Mutating a nanobody against a Devosiaceae transglycosylase SLT domain-containing protein

Target sequence: MTPAQRSVVWQNLFIALTRFESNYIPTVSFNETDFDPRLVERNGDPVISRGLLQISIGSANGYMCRIEDAQQLHDPETNLRCAVRIASRWVQRDGVITGGTAGAWRGMARYWSPFRRDDSRNSIMQSVRSSPGC

Starting nanobody, numbered sequentially rather than by an antibody scheme: EVQLVESGGGLVQAGGSLRLFCAASGFTVDDYFMAWLRQAPGKRREWVALITPFDTTDYADSVKDRFTISRDNAKNTVSLQMNSLKPEDTAIYFCAREDRGAYDLWGQGTQVTVSS

Co-folded model of the target and the binder:
């Protein structure tokens, strides 16, 4: 693939993923701790998934996204930049965009649950396969 | 079956050192963010230290420069070296596996008691 074709593949990938995570709404939040009380931030606060790719501040900073204020994750550019960092770290390590099964997820499936379900994963990957040059 | 088992807790005098171990089975520790947490009597469980699959570490301010988290991939263990212990470090220490900012597997805990 050319660099331009790779860029289109990544754009289509994140567009499809964003639909599943937030329906493109950068202001959405989801309180993960309400559904699983074991989930806490380092300071004891609830874990709240925020923005386009539903990223929490504690996990963001585990990937060195350097988010000082959790509300920054509602900014679309900040959220997407962190999402790309998370995806790149796992795709580089695992050599695949997505793969694996429960207990052994690979690539982007390590972070985003739409890659862990057959229907949503297939929908996302079909969007990627429809990209020019594929 | 996935499991975490802590060991190495005990009684130690203030200023002393202790090393905790967390043995994992059913999964590979270098595939996950691994953490130590602790819970003192009558208090909420608090995060202590984190080690990532990318070999980065982070610590709560209260233990920074005194505690060191490490991972042994050959033995499939995580450990916590605790130096310059204080009475306020007295707690049950838990090893936990983190998946996307969530702790989805816990050990039973090991008691650390620091006497003055």
């Amino acid at each position: 693939m050319t660099p331009a074709q790779r860029s289109v593949v990544w754009q289509n990938l994140f567009i499809a993923l964003t639909r599943f995570e937030s329906n493109y709404i950068p202001t959405v939040s989801f309180n993960e701790t309400d559904f699983d009380p074991r989930l806490v931030e380092r300071n004891g606060d609830p874990v709240i998934s925020r923005g386009l790719l539903q990223i929490s501040i504690g996990s963001a900073n585990g990937y060195m996204c350097r988010i000082e204020d959790a509300q920054q994750l509602h900014d679309p550019e900040t959220n997407l930049r962190c999402a790309v960092r998370i995806a790149s770290r796992w795709v580089q390590r695992d050599g695949v965009i997505t793969g694996g099964t429960a207990g052994a997820w690979r690539g982007m499936a390590r972070y985003w649950s739409p890659f862990r379900r057959d229907d949503s994963r297939n929908s996302i990957m079909q969007s990627v396969r429809s990209s020019p040059g594929c | 079956e996935v499991q975490l088992v802590e060991s190495g807790g005990g009684l130690v005098q203030a200023g002393g050192s202790l090393r905790l171990f967390c043995a994992a089975s059913g999964f590979t520790v270098d595939d996950y963010f691994m953490a130590w947490l602790r819970q003192a009597p009558g208090k909420r469980r608090e995060w202590v230290a984190l080690i990532t699959p990318f070999d980065t570490t982070d610590y709560a301010d209260s233990v920074k420069d005194r505690f060191t988290i490490s991972r042994d991939n050959a033995k499939n263990t995580v450990s916590l070296q605790m130096n310059s212990l204080k009475p306020e470090d007295t707690a049950i220490y838990f090893c936990a596996r983190e998946d996307r900012g969530a702790y989805d597997l816990w050990g039973q805990g090991t008691q650390v008691t620091v006497s003055s």

All structures and outcomes here come from computational prediction, so real binding may differ.

Trial 1. What does D31Y+Y32S do in the nanobody's CDR1? Prediction: the design ranks worse than its parent, the starting sequence. D31 forms salt bridges with target R93, R106 and R110, while Y32 only grazes the target. The mutant cannot be placed reliably. Losing an acid among arginines is a plausible cause, though Y32S may contribute.

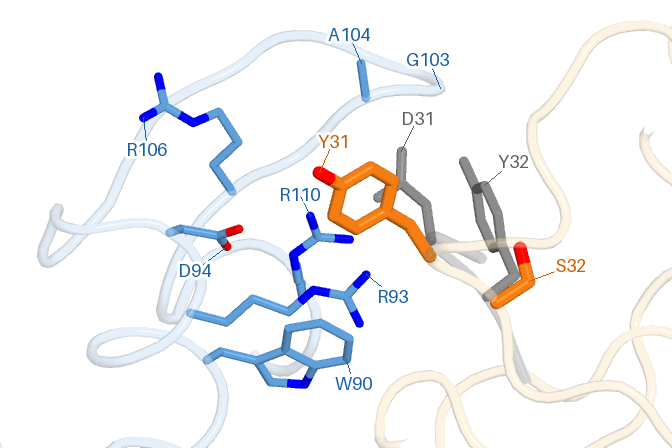
D31Y+Y32S near target R93, G103, R106 and R110, with old side chains gray, new ones orange and target residues blue. Dashes in these pictures mark polar contacts in a single prediction; some don't hold up in repeat predictions, and the text doesn't count them.

Trial 2. How does D30W, also in CDR1, fare? Prediction: the ranking is about the same, and the parent stays. The salt bridge to target R93 gives way to tryptophan packing, while the backbone hydrogen bond remains. An aromatic ring can lie favorably against arginine, which may offset the lost charge.

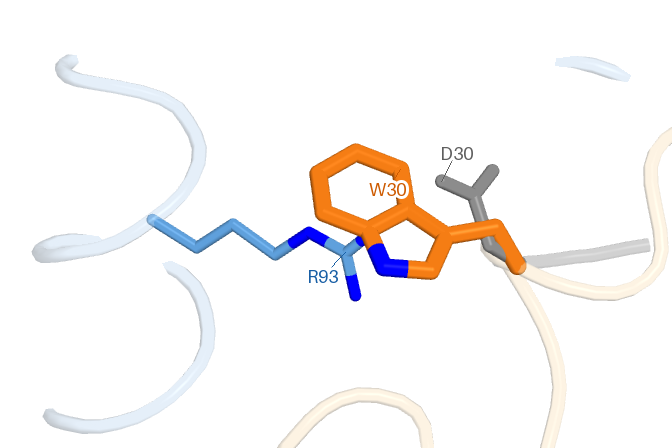
D30W beside target R93.

Trial 3. What follows from D31Q in CDR1 and D58P in CDR2? Prediction: the design ranks far worse. Binder D31 pairs with the target's arginine cluster and D58 with target R42. Neither replacement is charged, and proline also constrains the backbone. With no dependable model of the complex, the blame cannot be divided.

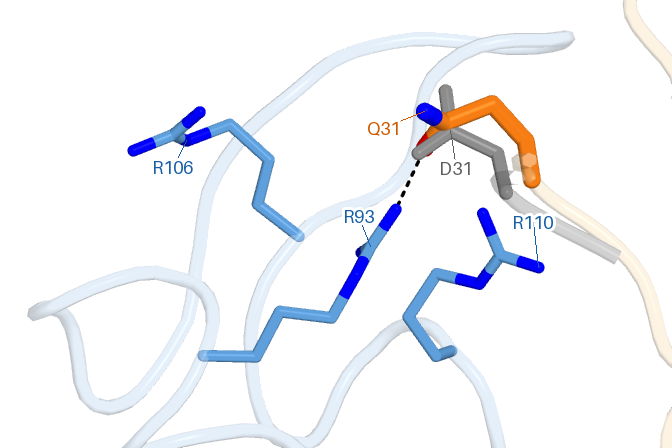
D31Q with target R93, R106 and R110.

Trial 4. What about L50T+A102G, in CDR2 and CDR3? Prediction: affinity is expected to increase, and this becomes the parent. Binder position 50 only brushes target R42 before and after, and G102 gives up alanine's packing against target L39. Elsewhere, binder R100 gains a salt bridge with target E32, and binder Y103 settles against R42. Smaller side chains may let CDR3 seat better, but neither mutation is tested alone.

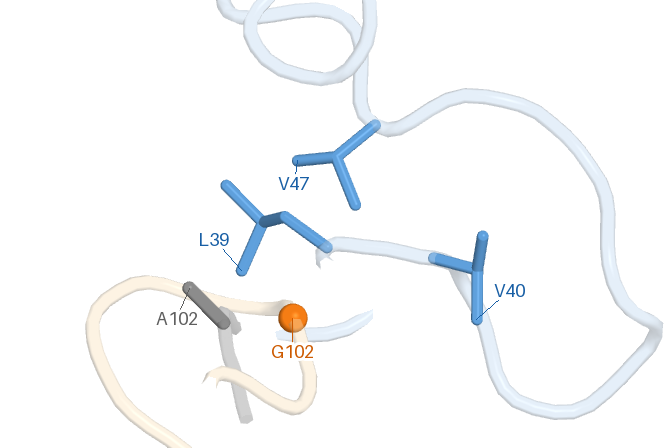
A102G with target L39, V40 and V47.

Trial 5. How does CDR1 respond to D31E+F33K? Prediction: a large decrease in predicted affinity. Glutamate keeps the charge that D31 offers target R93 and R106, but on a longer arm. Lysine replaces a ring resting on target G62 and Y63, bringing positive charge toward an arginine-rich surface. Either could be the trouble, and the binding mode is left uncertain.

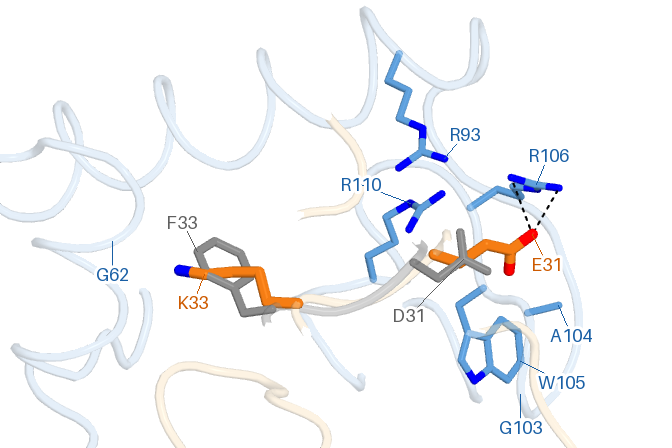
D31E+F33K near target G62, R93, R106 and R110.

Trial 6. Does D104Y in CDR3 change anything? Prediction: the design ranks level with the parent, which is kept. The aspartate hardly reaches target D36, R38 and L39, whereas tyrosine lies against all three and hydrogen-bonds to D36. Binder D31 meanwhile loses its packing against target R110. Added contact need not improve a design.

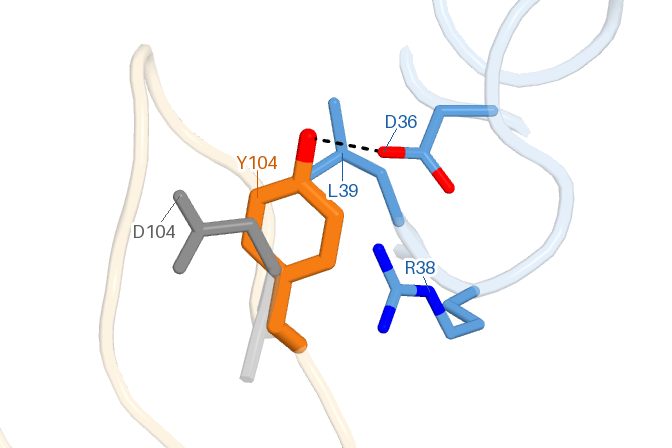
D104Y with target D36, R38 and L39.

Trial 7. What happens with F54V in CDR2 and G101A in CDR3? Prediction: the pair is predicted to weaken binding greatly. Binder F54 rests against target Y63, R89 and W90, a patch that valine is probably too short to cover. Binder G101 lightly touches target S56, S59 and other residues, where a methyl group might crowd the loop. Both explanations are tentative, since the mutant has no reliable placement.

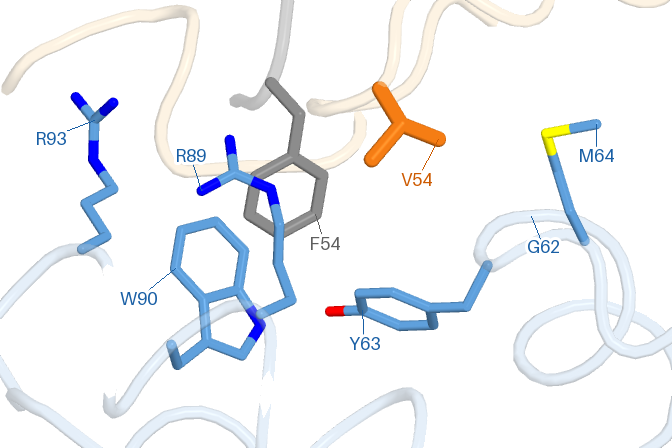
F54V with target Y63, R89, W90 and R93.

Trial 8. What is the effect of G102E+Y103G in CDR3? Prediction: no real change in rank, so the parent stands. Binder E102 hydrogen-bonds to target S56 and the S59 backbone, but sits near the like charge of target E41. Binder G103 loses tyrosine's packing against target V40 and R42, while binder T50 and E98 gain a hydrogen bond and a salt bridge to R42. Gains and losses may cancel.

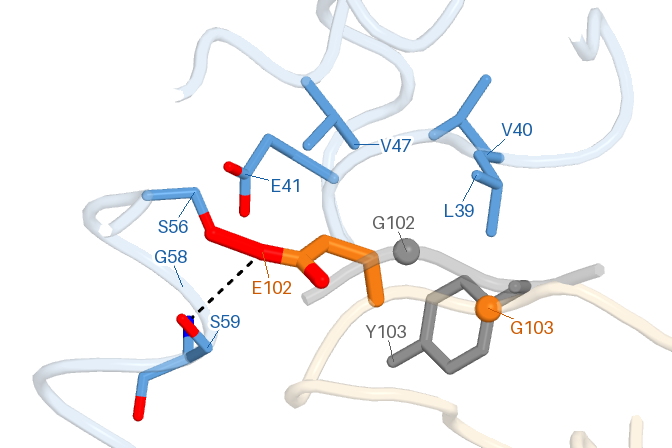
G102E+Y103G with target V40, E41, S56 and S59.

Trial 9. And Y103I alone, in the same loop? Prediction: predicted affinity increases, giving a new parent. Isoleucine keeps the backbone hydrogen bond with target V40 and the packing against target R42, though not the packing against V40. As with glycine here, binder T50 and E98 now engage R42. The likely reading is that removing the ring opens R42 to polar partners, while isoleucine still supports it.

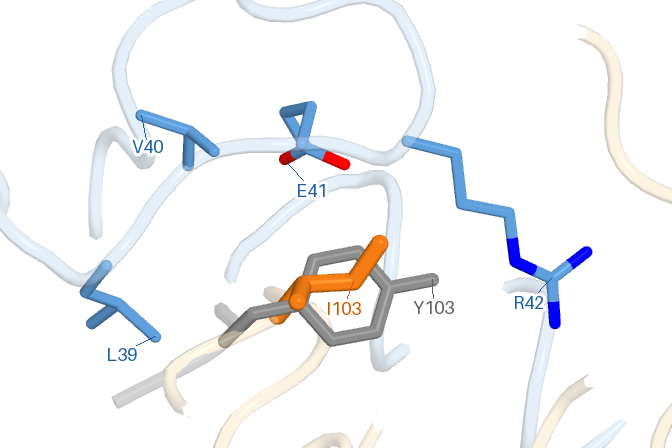
Y103I with target V40, E41 and R42.

Trial 10. Where does F33L+E98K, in CDR1 and CDR3, leave the design? Prediction: it ranks far below the parent. Leucine lacks the flat ring that binder F33 lays on target G62 and Y63. Lysine turns binder E98, a salt-bridge partner of target R42, into a like charge. Repulsion is plausible, but no trustworthy complex emerges to support it.

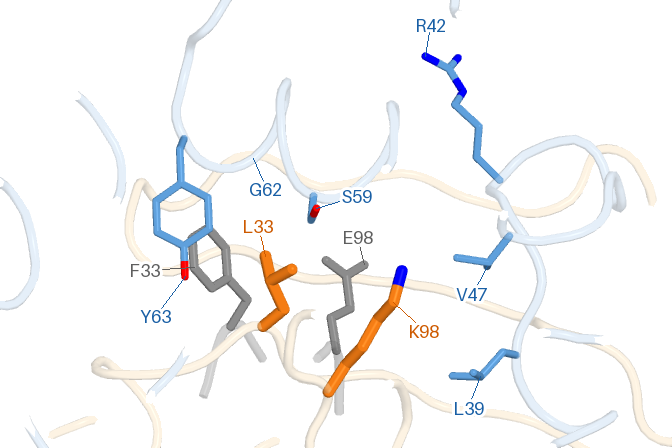
F33L+E98K with target R42, G62 and Y63.

Trial 11. How does the single CDR1 mutation Y32R rank? Prediction: far worse. In this parent, binder Y32 leans against target R110, whereas the new arginine only skims target G103. A salt bridge gained between binder D31 and R110 does not compensate. A neutral ring probably suits this positive neighborhood better than another positive charge.

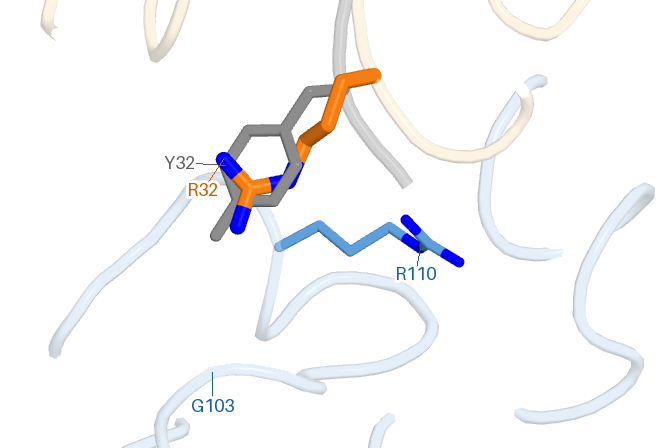
Y32R with target G103 and R110.

Trial 12. What comes of D30R in CDR1 together with I103Y in CDR3? Prediction: binding is predicted to weaken. Binder position 30 keeps its backbone hydrogen bond to target R93. The restored tyrosine packs against target E41 and R42 and hydrogen-bonds to R42, but binder T50 and E98 lose their bonds to that arginine. This mirrors trial 9, although D30R may add a cost of its own.

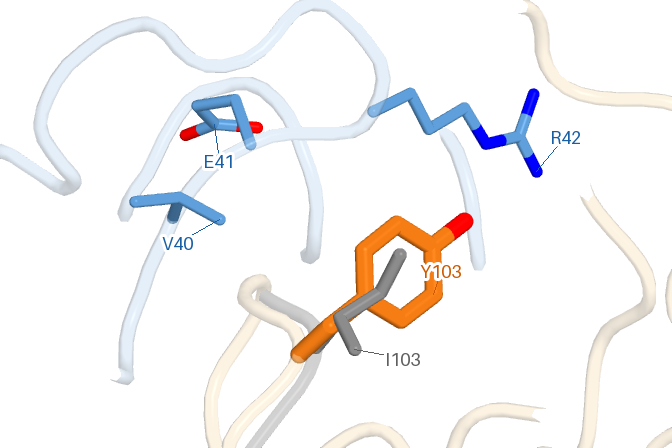
I103Y with target V40, E41 and R42.

Trial 13. What does T28A+D30W do in CDR1? Prediction: the design ranks better and becomes the parent. Binder position 28 has no lasting target contact in either form, and position 30 keeps the same backbone hydrogen bond to target R93. The contacts do not explain the gain. D30W alone was neutral on an earlier parent, and neither mutation can be credited here.

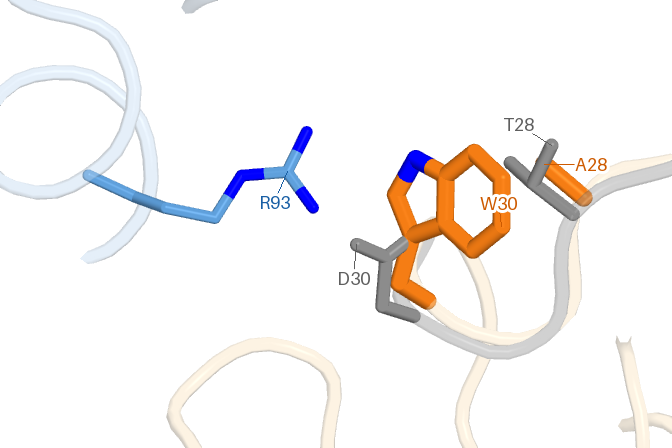
T28A+D30W, with target R93 drawn.

Trial 14. How does the nanobody take D31G in CDR1 with D104N in CDR3? Prediction: affinity is computed to decrease sharply. Binder G31 retains the backbone hydrogen bond to target R110 but loses the salt bridge to target R93. Binder position 104 stays in slight contact with target R38 and L39, and binder G101 loses its backbone hydrogen bond to target S59. The missing acid at 31 is the likelier cause.

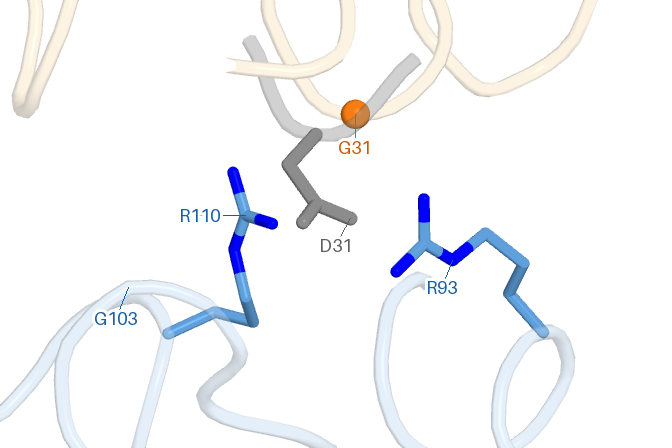
D31G with target R93, G103 and R110.

Trial 15. What about D31A by itself? Prediction: it ranks far worse. Again the backbone bond to target R110 survives and the salt bridge to target R93 disappears. Binder R100 also loses a backbone hydrogen bond to target S56. This single mutation shows that the aspartate side chain matters to the prediction, probably through its charge.

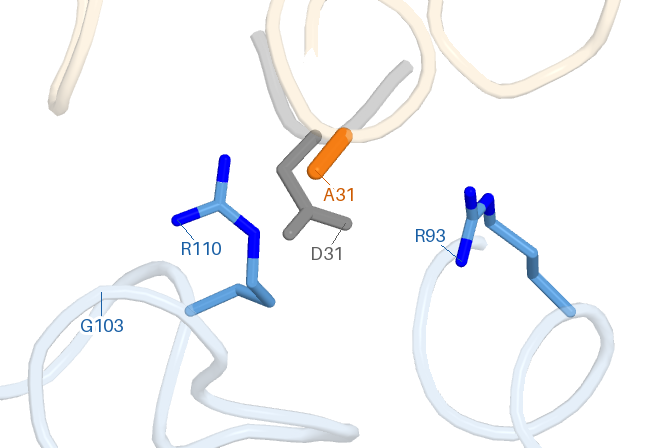
D31A with target R93, G103 and R110.

Trial 16. What results from F33Y+E98K, in CDR1 and CDR3? Prediction: a steep drop in rank. Tyrosine preserves the ring that meets target G62 and Y63, adding only a hydroxyl, while lysine again reverses the charge facing target R42. The model cannot settle on a binding mode. E98K, shared with trial 10, is the natural suspect, but both trials also alter binder F33.

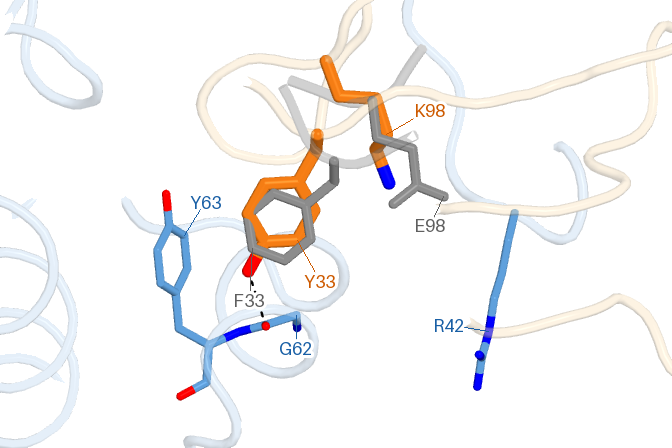
F33Y+E98K with target R42, G62 and Y63.

Trial 17. How does W30S+I103Y, in CDR1 and CDR3, compare with the parent? Prediction: predicted affinity decreases. Serine keeps the backbone hydrogen bond to target R93. Tyrosine again bonds to target R42 as binder T50 and E98 lose their bonds to it, and binder G101 lets go of target S59. The repeated pattern points to the tyrosine, without clearing W30S.

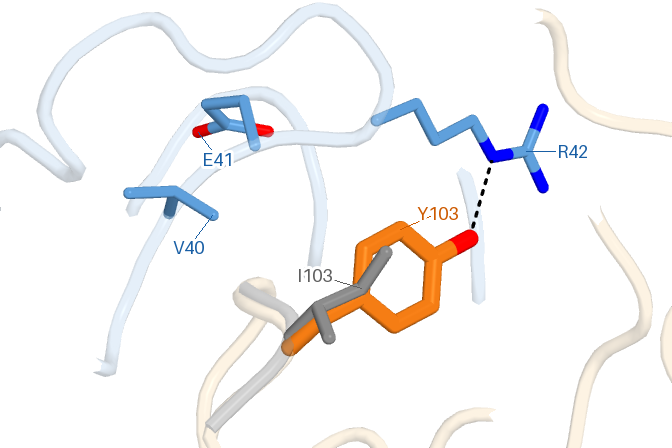
I103Y beside target V40, E41 and R42.

Trial 18. What happens with T50N in CDR2 and D104E in CDR3? Prediction: the design ranks worse. Binder N50 fails to keep threonine's hydrogen bond to target R42. The longer E104 reaches target L39 but approaches the like charge of target D36, and binder G101 loses its bond to target S59. Lost hydrogen bonds and repulsion could each contribute.

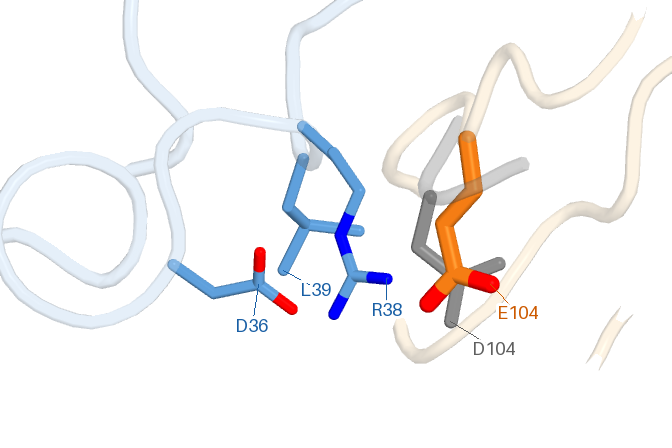
D104E with target D36, R38 and L39.

The best design is the one from trial 13. It carries T28A+D30W+L50T+A102G+Y103I and ranks far better than the start, with a confidently predicted interface.

Final sequence: EVQLVESGGGLVQAGGSLRLFCAASGFAVWDYFMAWLRQAPGKRREWVATITPFDTTDYADSVKDRFTISRDNAKNTVSLQMNSLKPEDTAIYFCAREDRGGIDLWGQGTQVTVSS

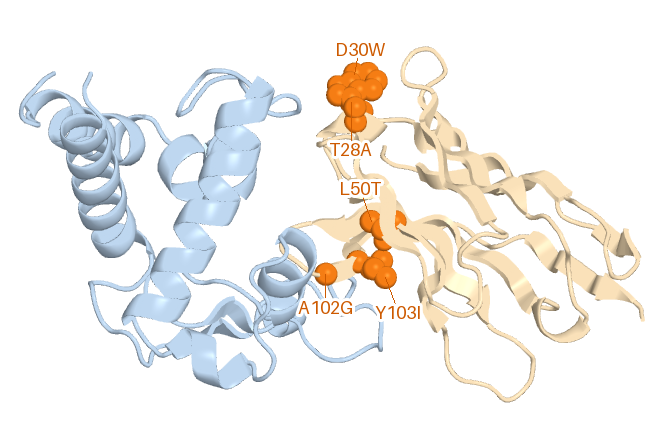
The whole final complex, with the target pale blue, the binder pale orange and side chains that differ from the start as orange spheres.

The predictions favor a binder that complements the target's arginines. At target R93 and R110, they favor aspartate at binder position 31 and tyrosine at 32. Every design that replaced either ranked lower, and single mutations support both choices. Position 30 bonds through its backbone and accepts aspartate or tryptophan.

Around target R42, the predictions favor threonine at binder position 50, glutamate at 98 and isoleucine at 103, a compact hydrophobic residue that appears to leave room for the other two. Glycine at 102 accompanies this arrangement, though its benefit was never isolated.

Binder F33 and F54 supply aromatic rings for the target surface formed by G62, Y63, R89 and W90. Binder R100 pairs with target E32 and, with G101, hydrogen-bonds to target S59. The case for keeping these is less direct, since R100 was never mutated and the others changed only in pairs.

The predictions argue against removing the acid at binder position 31, placing arginine at 32 or restoring tyrosine at 103. Less certainly, they also disfavor a positive charge at 98 and a longer acid at 104, near target D36.